# Mutations at the interface of an antibody Fv and a putative endonuclease

The target is a putative endonuclease from Rhodobacterales, possibly a single domain of it: MSTEILPPALDARRQTGRASYEDGVAAEDGVARHYEGLGARVVARRWRGPGGEIDLVCVQGVDIVFVEVKKAETHDEAAMRLSGTQLARICASAEAWLADHDSGLACARVDLALVDGAGRIAVIENVSLV

The starting binder is an antibody Fv: VH: EVQLVESGGGLVKPGGSLRLSCAASGFTFSDYSMHWVRQTPEKRLEWVATINSDGSSTYFPDSVKGRFTISRDNAKNSLYLQMNSLRAEDTAVYYCARSPDDDPDDESYVLDVWGQGTTVTVSS VL: DIVMTQTPLSLSVTPGQPASISCKSSQRLPGLLALVGLNWYLQKPGQSPQLLIYYVERRSSGVPDRFSGSGSGTDFTLKISRVEAEDVGVYYCMQSENHRITFGGGTKVEIK

Predicted structure:
């Protein structure tokens, strides 16, 4: 991710595609910094599991925090982008991550990080609480 | 300001055809799935058609499948509903609506903005 | 298709009093508690439907906090803690599992 050198913009069509990719990376980077500011350590990004990709995996004390990042113009619109079906798939990948890493750590949770058009971050913790 | 404006409604005889349009403004149209929902004279809301953000998937209830076609032109911020073989029970106010959606595997929707509606009357 | 049944069909409410609307699905709505795809809409007289509540309990931007949603499984409720004149209209619940959207039959709320 952070090792990529993006090509110079060539035309509006290419600039639009490049800008959309950069916007997604910037939102995830901002959320990663948000969790690091809370004392967490980011241990994986875009980790691929059986249910799909998990945007961030963080360790905060004894907690493993799996983070899904959604960006939109408002926090409400960003929240609407995560469906219950997608959340179930993220949970399946989180379970696989825990199995692969000797999930003897006490607690795990899934958070939804919302990024608005101004880059402001709001977090819904424990969206998978069952 | 986010707006959806439907047009193309009117009076049509059974068996006829009609094409509805929905003009979108104030948001990035290509980031949203688009939907047609109709309201019957009895005030029931009935879903009619869905098209995902890039136009690659469409969905219909059995009541209109094979008779209605949904399409979009993201360059023109426009949504369309082609209605063929119209029946009296298709008489309704037709709304377009959007849902935020960035995952083609998503199977549920939040219709967060609706248009004003356009009236279709199917009568002999 | 999942059938959504709303009760009552209509309510006549004294201003300032509470109101409660029930929506029952014909089968369990899947999803984790925070993201069950059950939404509520209000259609005020002469207007198109507007989103009030999404994912069971989340208020859309600009919706007053006197509106609250709750429920799970097959049973869902919209509550208005103190009905105001501007709350008059028809309320609909909606689900959209498997890309297939169905609405409740509607509940008309009036001021008496």
């Amino acid at each position: 991710m952070s090792t990529e050198i993006l090509p110079p913009a060539l035309d509006a069509r290419r600039q639009t595609g490049r800008a959309s990719y950069e916007d997604g990376v910037a939102a995830e980077d901002g959320v990663a910094r948000h969790y690091e500011g809370l004392g967490a350590r980011v241990v994986a990004r875009r980790w691929r599991g059986p249910g799909g990709e998990i945007d961030l995996v963080c360790v905060q004390g004894v907690d493993i925090v799996f983070v899904e990042v959604k960006k939109a113009e408002t926090h409400d619109e960003a929240a609407m982008r995560l469906s219950g079906t997608q959340l179930a798939r993220i949970c399946a990948s989180a379970e696989a991550w825990l199995a692969d890493h000797d999930s003897g750590l006490a607690c795990a949770r899934v958070d939804l990080a919302l990024v608005d058009g101004a880059g402001r971050i709001a977090v819904i913790e424990n969206v998978s609480l069952v | 300001e986010v707006q959806l404006v439907e047009s193309g409604g009117g009076l049509v005889k059974p068996g006829g055809s009609l094409r509805l349009s929905c003009a979108a403004s104030g948001f990035t149209f290509s980031d949203y799935s688009m939907h047609w929902v109709r309201q019957t004279p009895e005030k029931r809301l009935e879903w009619v058609a869905t098209i995902n953000s890039d136009g690659s998937s469409t969905y219909f209830p059995d009541s209109v499948k094979g008779r209605f076609t949904i399409s979009r032109d993201n360059a023109k911020n426009s949504l369309y509903l082609q209605m063929n073989s119209l029946r009296a029970e298709d008489t309704a106010v037709y709304y377009c609506a959007r849902s935020p959606d960035d995952d083609p595997d998503d199977e549920s929707y939040v219709l967060d903005v609706w248009g004003q509606g356009t009236t279709v009357t199917v009568s002999s | 298709d999942i059938v959504m049944t709303q009760t009552p069909l209509s309510l006549s409410v004294t201003p300032g009093q509470p109101a409660s609307i029930s929506c029952k699905s014909s089968q369990r709505l899947p999803g984790l508690l925070a993201l069950v795809g059950l939404n509520w809409y209000l259609q005020k007289p002469g207007q198109s439907p507007q989103l009030l509540i999404y994912y069971v309990e989340r208020r859309s931007s600009g919706v007053p906090d006197r509106f609250s949603g709750s429920g799970s499984g097959t049973d869902f409720t919209l509550k208005i803690s103190r009905v105001e004149a501007e709350d008059v209209g028809v309320y609909y619940c909606m689900q959209s599992e498997n890309h297939r959207i169905t609405f409740g039959g509607g509940t008309k709320v009036e001021i008496k």

The site runs along two target helices, one bearing Asp76, Glu77, Met80 and Arg81, the other Gly84, Leu87 and Cys91, linked by Leu82 and Ser83. Binder residues carry the prefix HC (heavy chain) or LC (light chain), and unprefixed residues belong to the target. Numbering is sequential along each chain and follows no antibody scheme. All structures and binding effects described here are computed, and none is measured.

## HC Pro100Leu + LC Gly31Arg + LC Arg58Asp

The starting design serves as the current lead. Its HC Pro100, in CDR-H3, rests against Met80 and Arg81, while LC Gly31 grazes Gly84 and LC Arg58 grazes Ile124. Carrying these mutations, the binder is predicted to be severely impaired in binding. No reliable pose emerges, so contacts cannot explain the loss or assign it to one mutation.

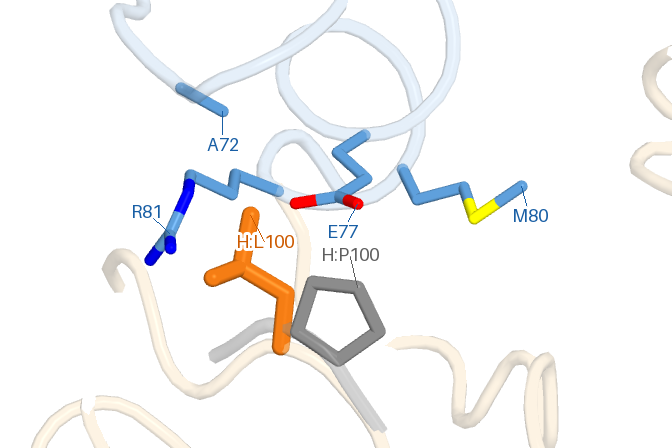
HC Pro100Leu is overlaid on the earlier pose near Glu77, Met80 and Arg81, with the old side chain gray, the new one orange and target residues blue. Here and below, any dashes link polar atoms that lie close in one sampled model; the discussion ignores those that don't recur across predictions.

## LC Arg58Leu

LC Arg58, in CDR-L2, only just reaches Ile124. Leucine at this position yields a binder predicted to be about equivalent to the current lead, which is retained. The leucine settles against Ile124, but LC Leu32 loses its packing with Leu87 and LC Leu35 its backbone hydrogen bond to Gly84. The hydrophobic gain and these losses may cancel.

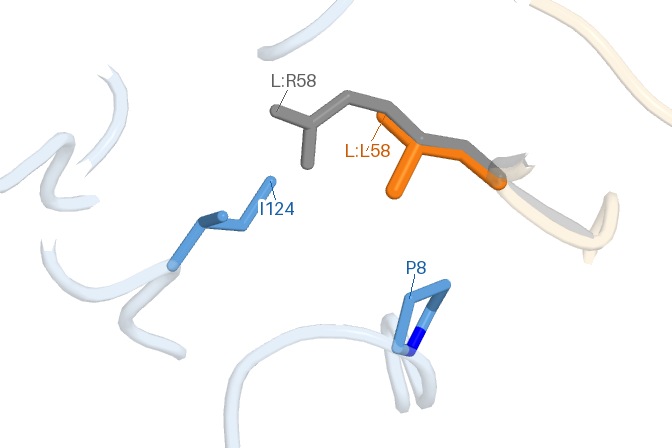
LC Arg58Leu is shown beside Pro8 and Ile124, with the old binder overlaid on the new pose.

## LC Leu32Ser + LC Leu33Tyr + LC Leu35Ile

In CDR-L1, LC Leu32 lies against Leu87 and Cys91, and LC Leu33 brushes Leu129. LC Leu35 contacts Leu82, Ser83 and Leu87 and shares a backbone hydrogen bond with Gly84. Built from the current lead, this candidate is predicted to be the stronger binder, and all three mutations are carried forward.

LC Ile35 fits against Leu82, Ser83 and Gly84. LC Ser32 lightly touches Leu87, Val127 and Ser128, and LC Tyr33 skims Leu129 and Val130. These modest contacts do not readily explain the gain, which belongs to the set as a whole.

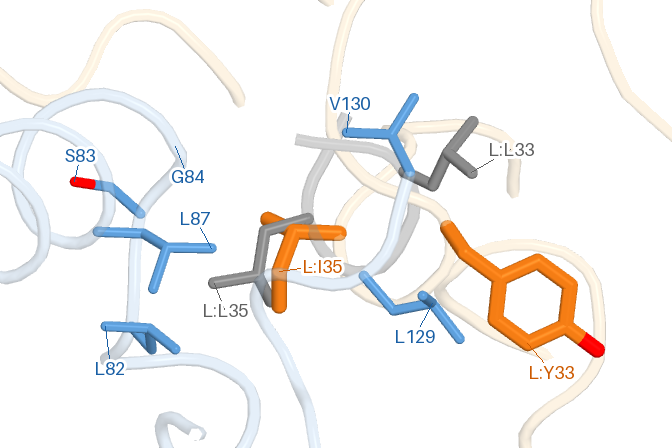
LC Leu35Ile and LC Leu33Tyr are shown with Leu82, Ser83, Gly84, Leu87, Leu129 and Val130.

## HC Asp101Asn

HC Asp101, in CDR-H3, has no stable contact with the target. The mutation registers as a predicted improvement, and the candidate becomes the current lead.

HC Asn101 makes glancing contact with Met80, Arg81 and Ser83. The HC Pro100 backbone gains a hydrogen bond to Arg81 and LC Ile35 reaches Leu87, while HC Asp102 gives up its Lys70 salt bridge and its packing against Arg81. Asparagine keeps the size of aspartate without its charge, which may ease repulsion within this very acidic loop.

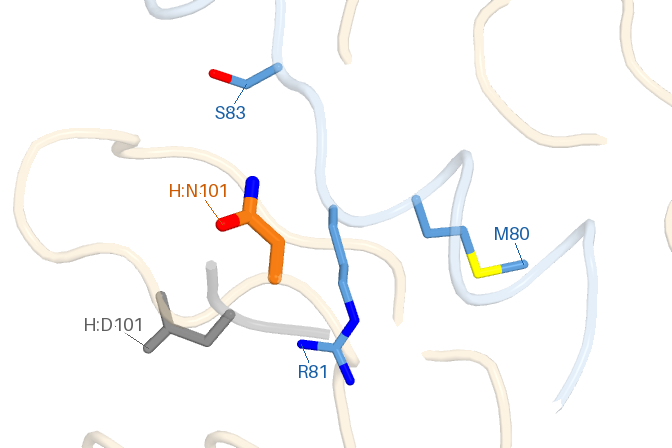
HC Asp101Asn is shown with Met80, Arg81 and Ser83.

## HC Asp106Asn + LC Tyr33Arg + LC Tyr54Thr

HC Asp106 hydrogen-bonds to Ser83, and in the current lead LC Tyr33 nestles among Leu87, Cys91, Ser128 and Val130. The framework residue LC Tyr54 hydrogen-bonds to Asp76 and covers Ala79 and Met80. For this candidate, the computed affinity declines sharply. The complex cannot be modelled with confidence. Removing two aromatic rings from largely nonpolar surfaces is a plausible cause, although no mutation is isolated.

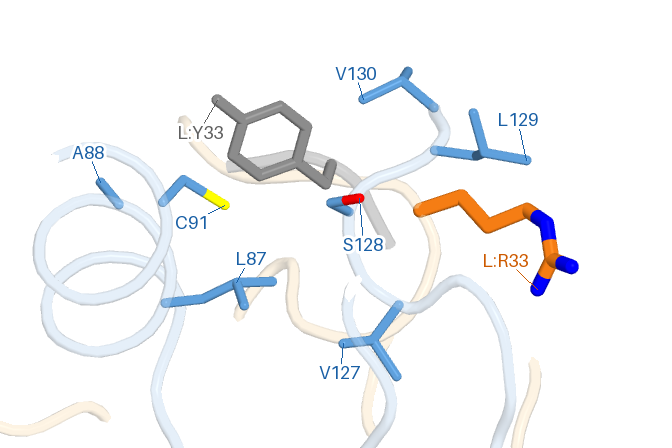
LC Tyr33Arg is overlaid on the earlier pose near Leu87, Cys91, Ser128 and Val130.

## LC Ser60Leu

LC Ser60, in CDR-L2, makes only marginal contact with Asp76. Predicted affinity following the mutation turns out higher, and the leucine joins the current lead. LC Leu60 packs against Asp76. Although aspartate is charged, the longer side chain probably helps by covering its nonpolar portion, which serine scarcely reaches.

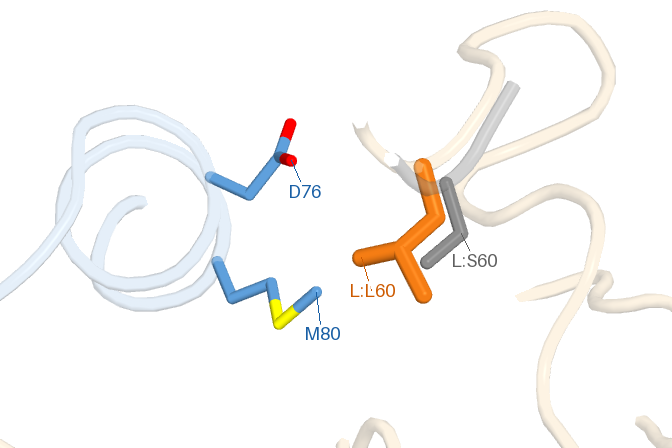
LC Ser60Leu is shown with Asp76 and Met80.

## HC Tyr32Arg

HC Tyr32, in CDR-H1, hydrogen-bonds to Glu77. With arginine here, the binder is predicted to be impaired relative to the current lead. HC Arg32 hardly reaches Glu77, and HC Pro100 loses its packing against that residue, though LC Leu51 gains contact with Met80. A complementary charge apparently cannot replace a well-placed hydroxyl, perhaps because HC Arg98 already pairs with this glutamate.

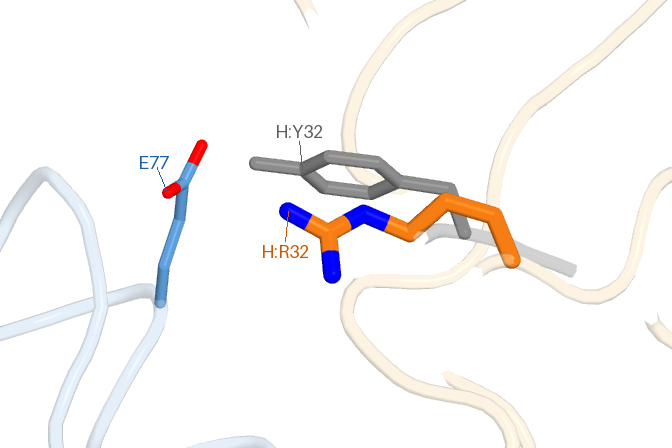
HC Tyr32Arg is shown with Glu77.

## HC Asn101Asp

In the current lead, HC Asn101 just brushes Arg81. Restoring aspartate yields a looser binder in the prediction, so asparagine stays. HC Asp101 makes no lasting target contact. The result agrees with the forward mutation and again suggests that the loop prefers a neutral side chain here, despite the nearby positive charge of Arg81.

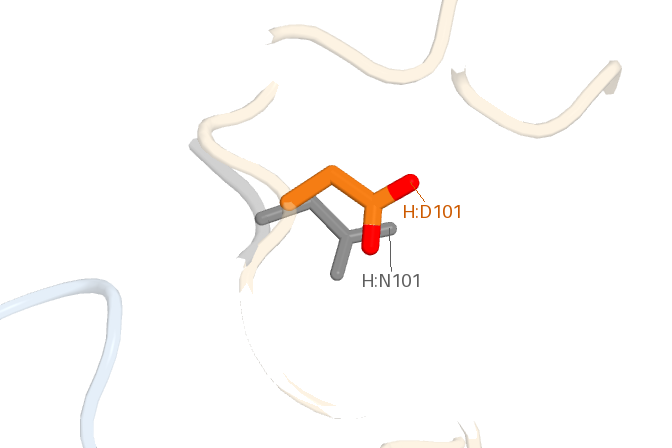
HC Asn101Asp is shown with no target residue close enough to be drawn.

## LC Tyr54Arg + LC Tyr55Val + LC Arg58Leu

LC Tyr54 engages Asp76, Ala79 and Met80, and LC Arg58 now rests on Ile124. LC Tyr55, in CDR-L2, lies against Met80 and hydrogen-bonds to the backbone of Met80 and Leu82. Set against the current lead, this candidate is expected to be much the weaker binder.

No dependable pose is obtained. Since LC Arg58Leu alone is about neutral in the starting design, suspicion falls on the loss of the tyrosines, each of which supplies both packing and hydrogen bonding.

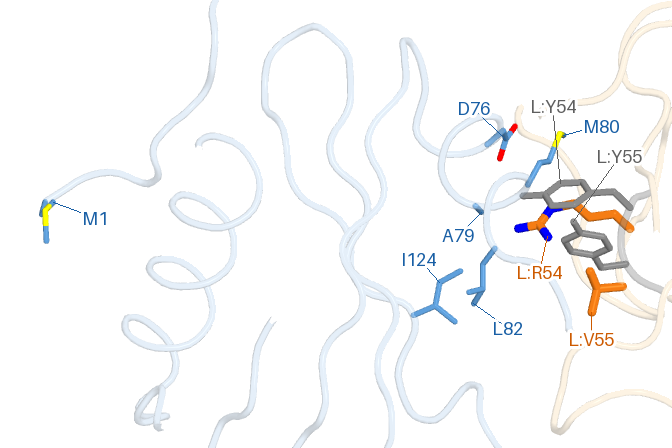
LC Tyr54Arg and LC Tyr55Val are shown with Asp76, Ala79, Met80, Leu82 and Ile124.

## HC Arg98Ala + HC Asp112Gln + LC Ser32Thr

In CDR-H3, HC Arg98 forms a salt bridge with Glu77, while HC Asp112 touches Met80 and sits near the like charge of Glu77. LC Ser32 now hydrogen-bonds to the Gly84 backbone and contacts Ala88. The combination is a predicted regression from the current lead.

The pose shifts, and HC Ala98 has no stable target contact. HC Gln112 hydrogen-bonds to Glu77, LC Thr32 bonds to the Val127 backbone, and LC Ile35 loses its packing with Gly84. The new hydrogen bonds may not repay the lost salt bridge, but the three effects cannot be separated.

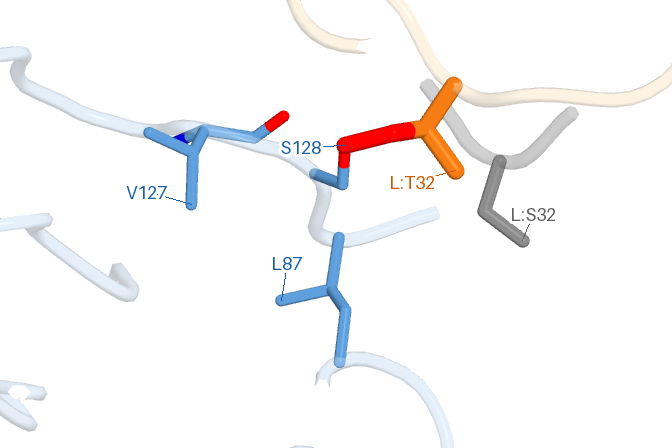
LC Ser32Thr is shown with Leu87, Val127 and Ser128, with the old binder overlaid on the new pose.

## HC Asp102Pro + HC Asp112Met + LC Ile35Val

In the current lead, HC Asp102 again leans on Arg81, HC Asp112 contacts Met80, and LC Ile35 spans Leu82, Ser83, Gly84 and Leu87. For this candidate, the modelled affinity declines.

HC Pro102 no longer holds Arg81, whereas HC Met112 packs against Glu77 and Met80, LC Val35 keeps the same partners, and LC Ser61 gains a hydrogen bond to Asp76. The contacts explain little. Proline may constrain CDR-H3, or the smaller valine may fill its space less well.

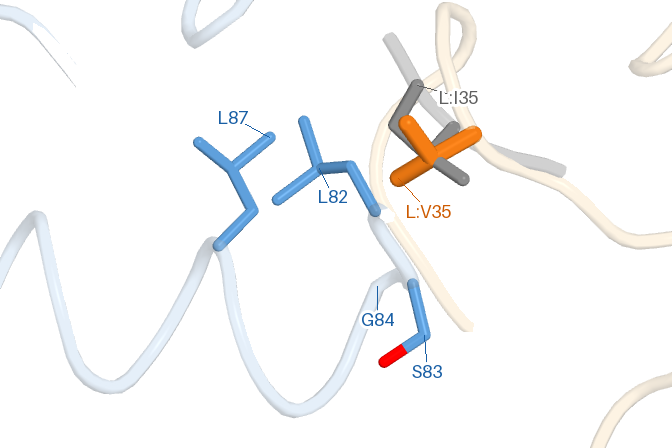
LC Ile35Val is shown with Leu82, Ser83, Gly84 and Leu87.

## HC Asp102Gly

This mutation removes the HC Asp102 side chain, which lies against Arg81. Predicted affinity turns out essentially unchanged, and the current lead is kept. HC Gly102 only grazes Arg81, which suggests that the aspartate's packing contributes little overall.

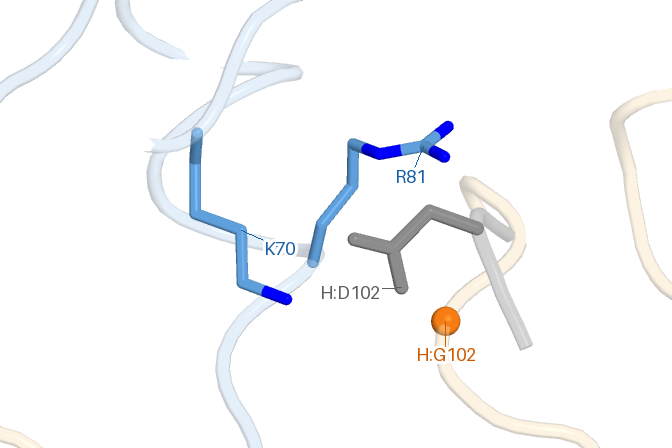
HC Asp102Gly is shown with Lys70 and Arg81.

## HC Val110Tyr + LC Ser32Thr + LC Tyr54Phe

HC Val110, in CDR-H3, sits against Met80. LC Ser32 hydrogen-bonds to the Gly84 backbone, and LC Tyr54 to Asp76. Carrying these mutations, the binder is predicted to be greatly impaired relative to the current lead.

LC Phe54 preserves the ring's packing but lacks the hydroxyl for Asp76, and LC Thr32 merely skims Val130. HC Tyr110 still contacts Met80, but LC Tyr55 trades its Met80 contacts for Ala79. Crowding around Met80 and the missing hydrogen bonds may together outweigh a new salt bridge between HC Asp105 and Arg89.

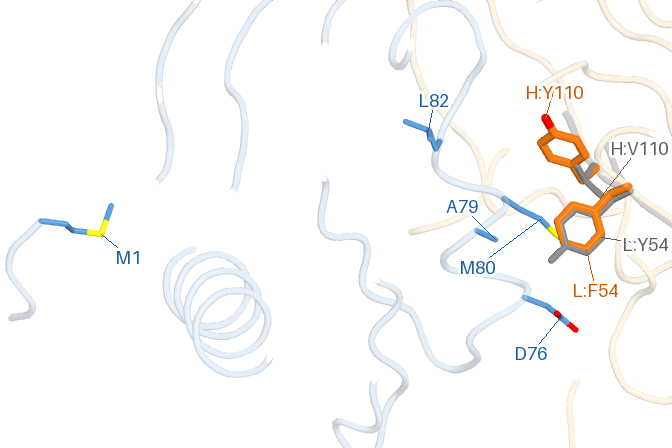
LC Tyr54Phe and HC Val110Tyr are shown with Asp76, Ala79, Met80 and Leu82.

## HC Asn101Gln + HC Val110Lys + LC Ser32Asp

HC Asn101 lightly touches Arg81, HC Val110 contacts Met80, and LC Ser32 engages Gly84 and Ala88. Built from the current lead, this candidate is computed to be by far the weaker binder.

Neither HC Gln101 nor LC Asp32 keeps a stable target contact. HC Lys110 stays against Met80 and bonds to its backbone, and HC Asp31 gains a salt bridge with Arg81. However, LC Tyr54 loses Asp76 and HC Pro100 loses Glu77. Larger, charged side chains in closely fitted positions may displace these neighbouring contacts, though no single mutation can be blamed.

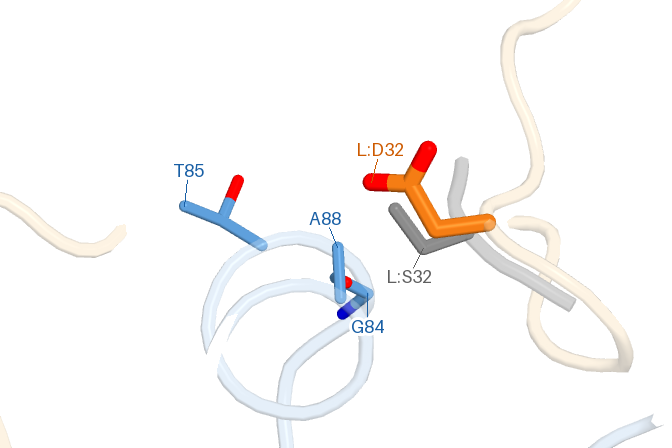
LC Ser32Asp is shown with Gly84, Thr85 and Ala88.

## The final design and the preferences of the site

The best design overall carries HC Asp101Asn + LC Leu32Ser + LC Leu33Tyr + LC Leu35Ile + LC Ser60Leu. It is predicted to bind far better than the starting design, and its interface is modelled with confidence.

Its sequence is: VH: EVQLVESGGGLVKPGGSLRLSCAASGFTFSDYSMHWVRQTPEKRLEWVATINSDGSSTYFPDSVKGRFTISRDNAKNSLYLQMNSLRAEDTAVYYCARSPNDDPDDESYVLDVWGQGTTVTVSS VL: DIVMTQTPLSLSVTPGQPASISCKSSQRLPGSYAIVGLNWYLQKPGQSPQLLIYYVERRLSGVPDRFSGSGSGTDFTLKISRVEAEDVGVYYCMQSENHRITFGGGTKVEIK

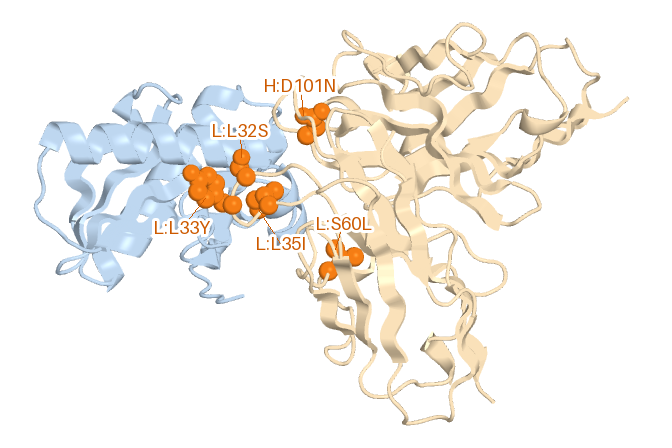
The whole final complex is shown with the target pale blue, the binder pale orange and the side chains that differ from the start as orange spheres.

The predictions favor a binder that surrounds Met80 and gives polar partners to the acids on the same helix. LC Tyr54 and LC Tyr55 provide aromatic packing together with hydrogen bonds to Asp76 and the target backbone, while the compact HC Pro100 and HC Val110 also lie against Met80. Glu77 takes a hydrogen bond from HC Tyr32 and a salt bridge from HC Arg98. Single mutations support tyrosine over arginine at HC 32, neutral asparagine over aspartate at HC 101, and leucine over serine at LC 60.

Along the second helix and its adjoining loop, the favored combination is a small polar residue at LC 32, an aromatic at LC 33 and a branched hydrophobic residue at LC 35, although the gain is established only for the group. LC 58 tolerates leucine, and HC 102 tolerates glycine. On the less direct evidence of combined mutations, the predictions disfavor replacing the light-chain interface tyrosines or HC Pro100, removing the HC Arg98 salt bridge, and adding bulk or charge at HC 110 or LC 32.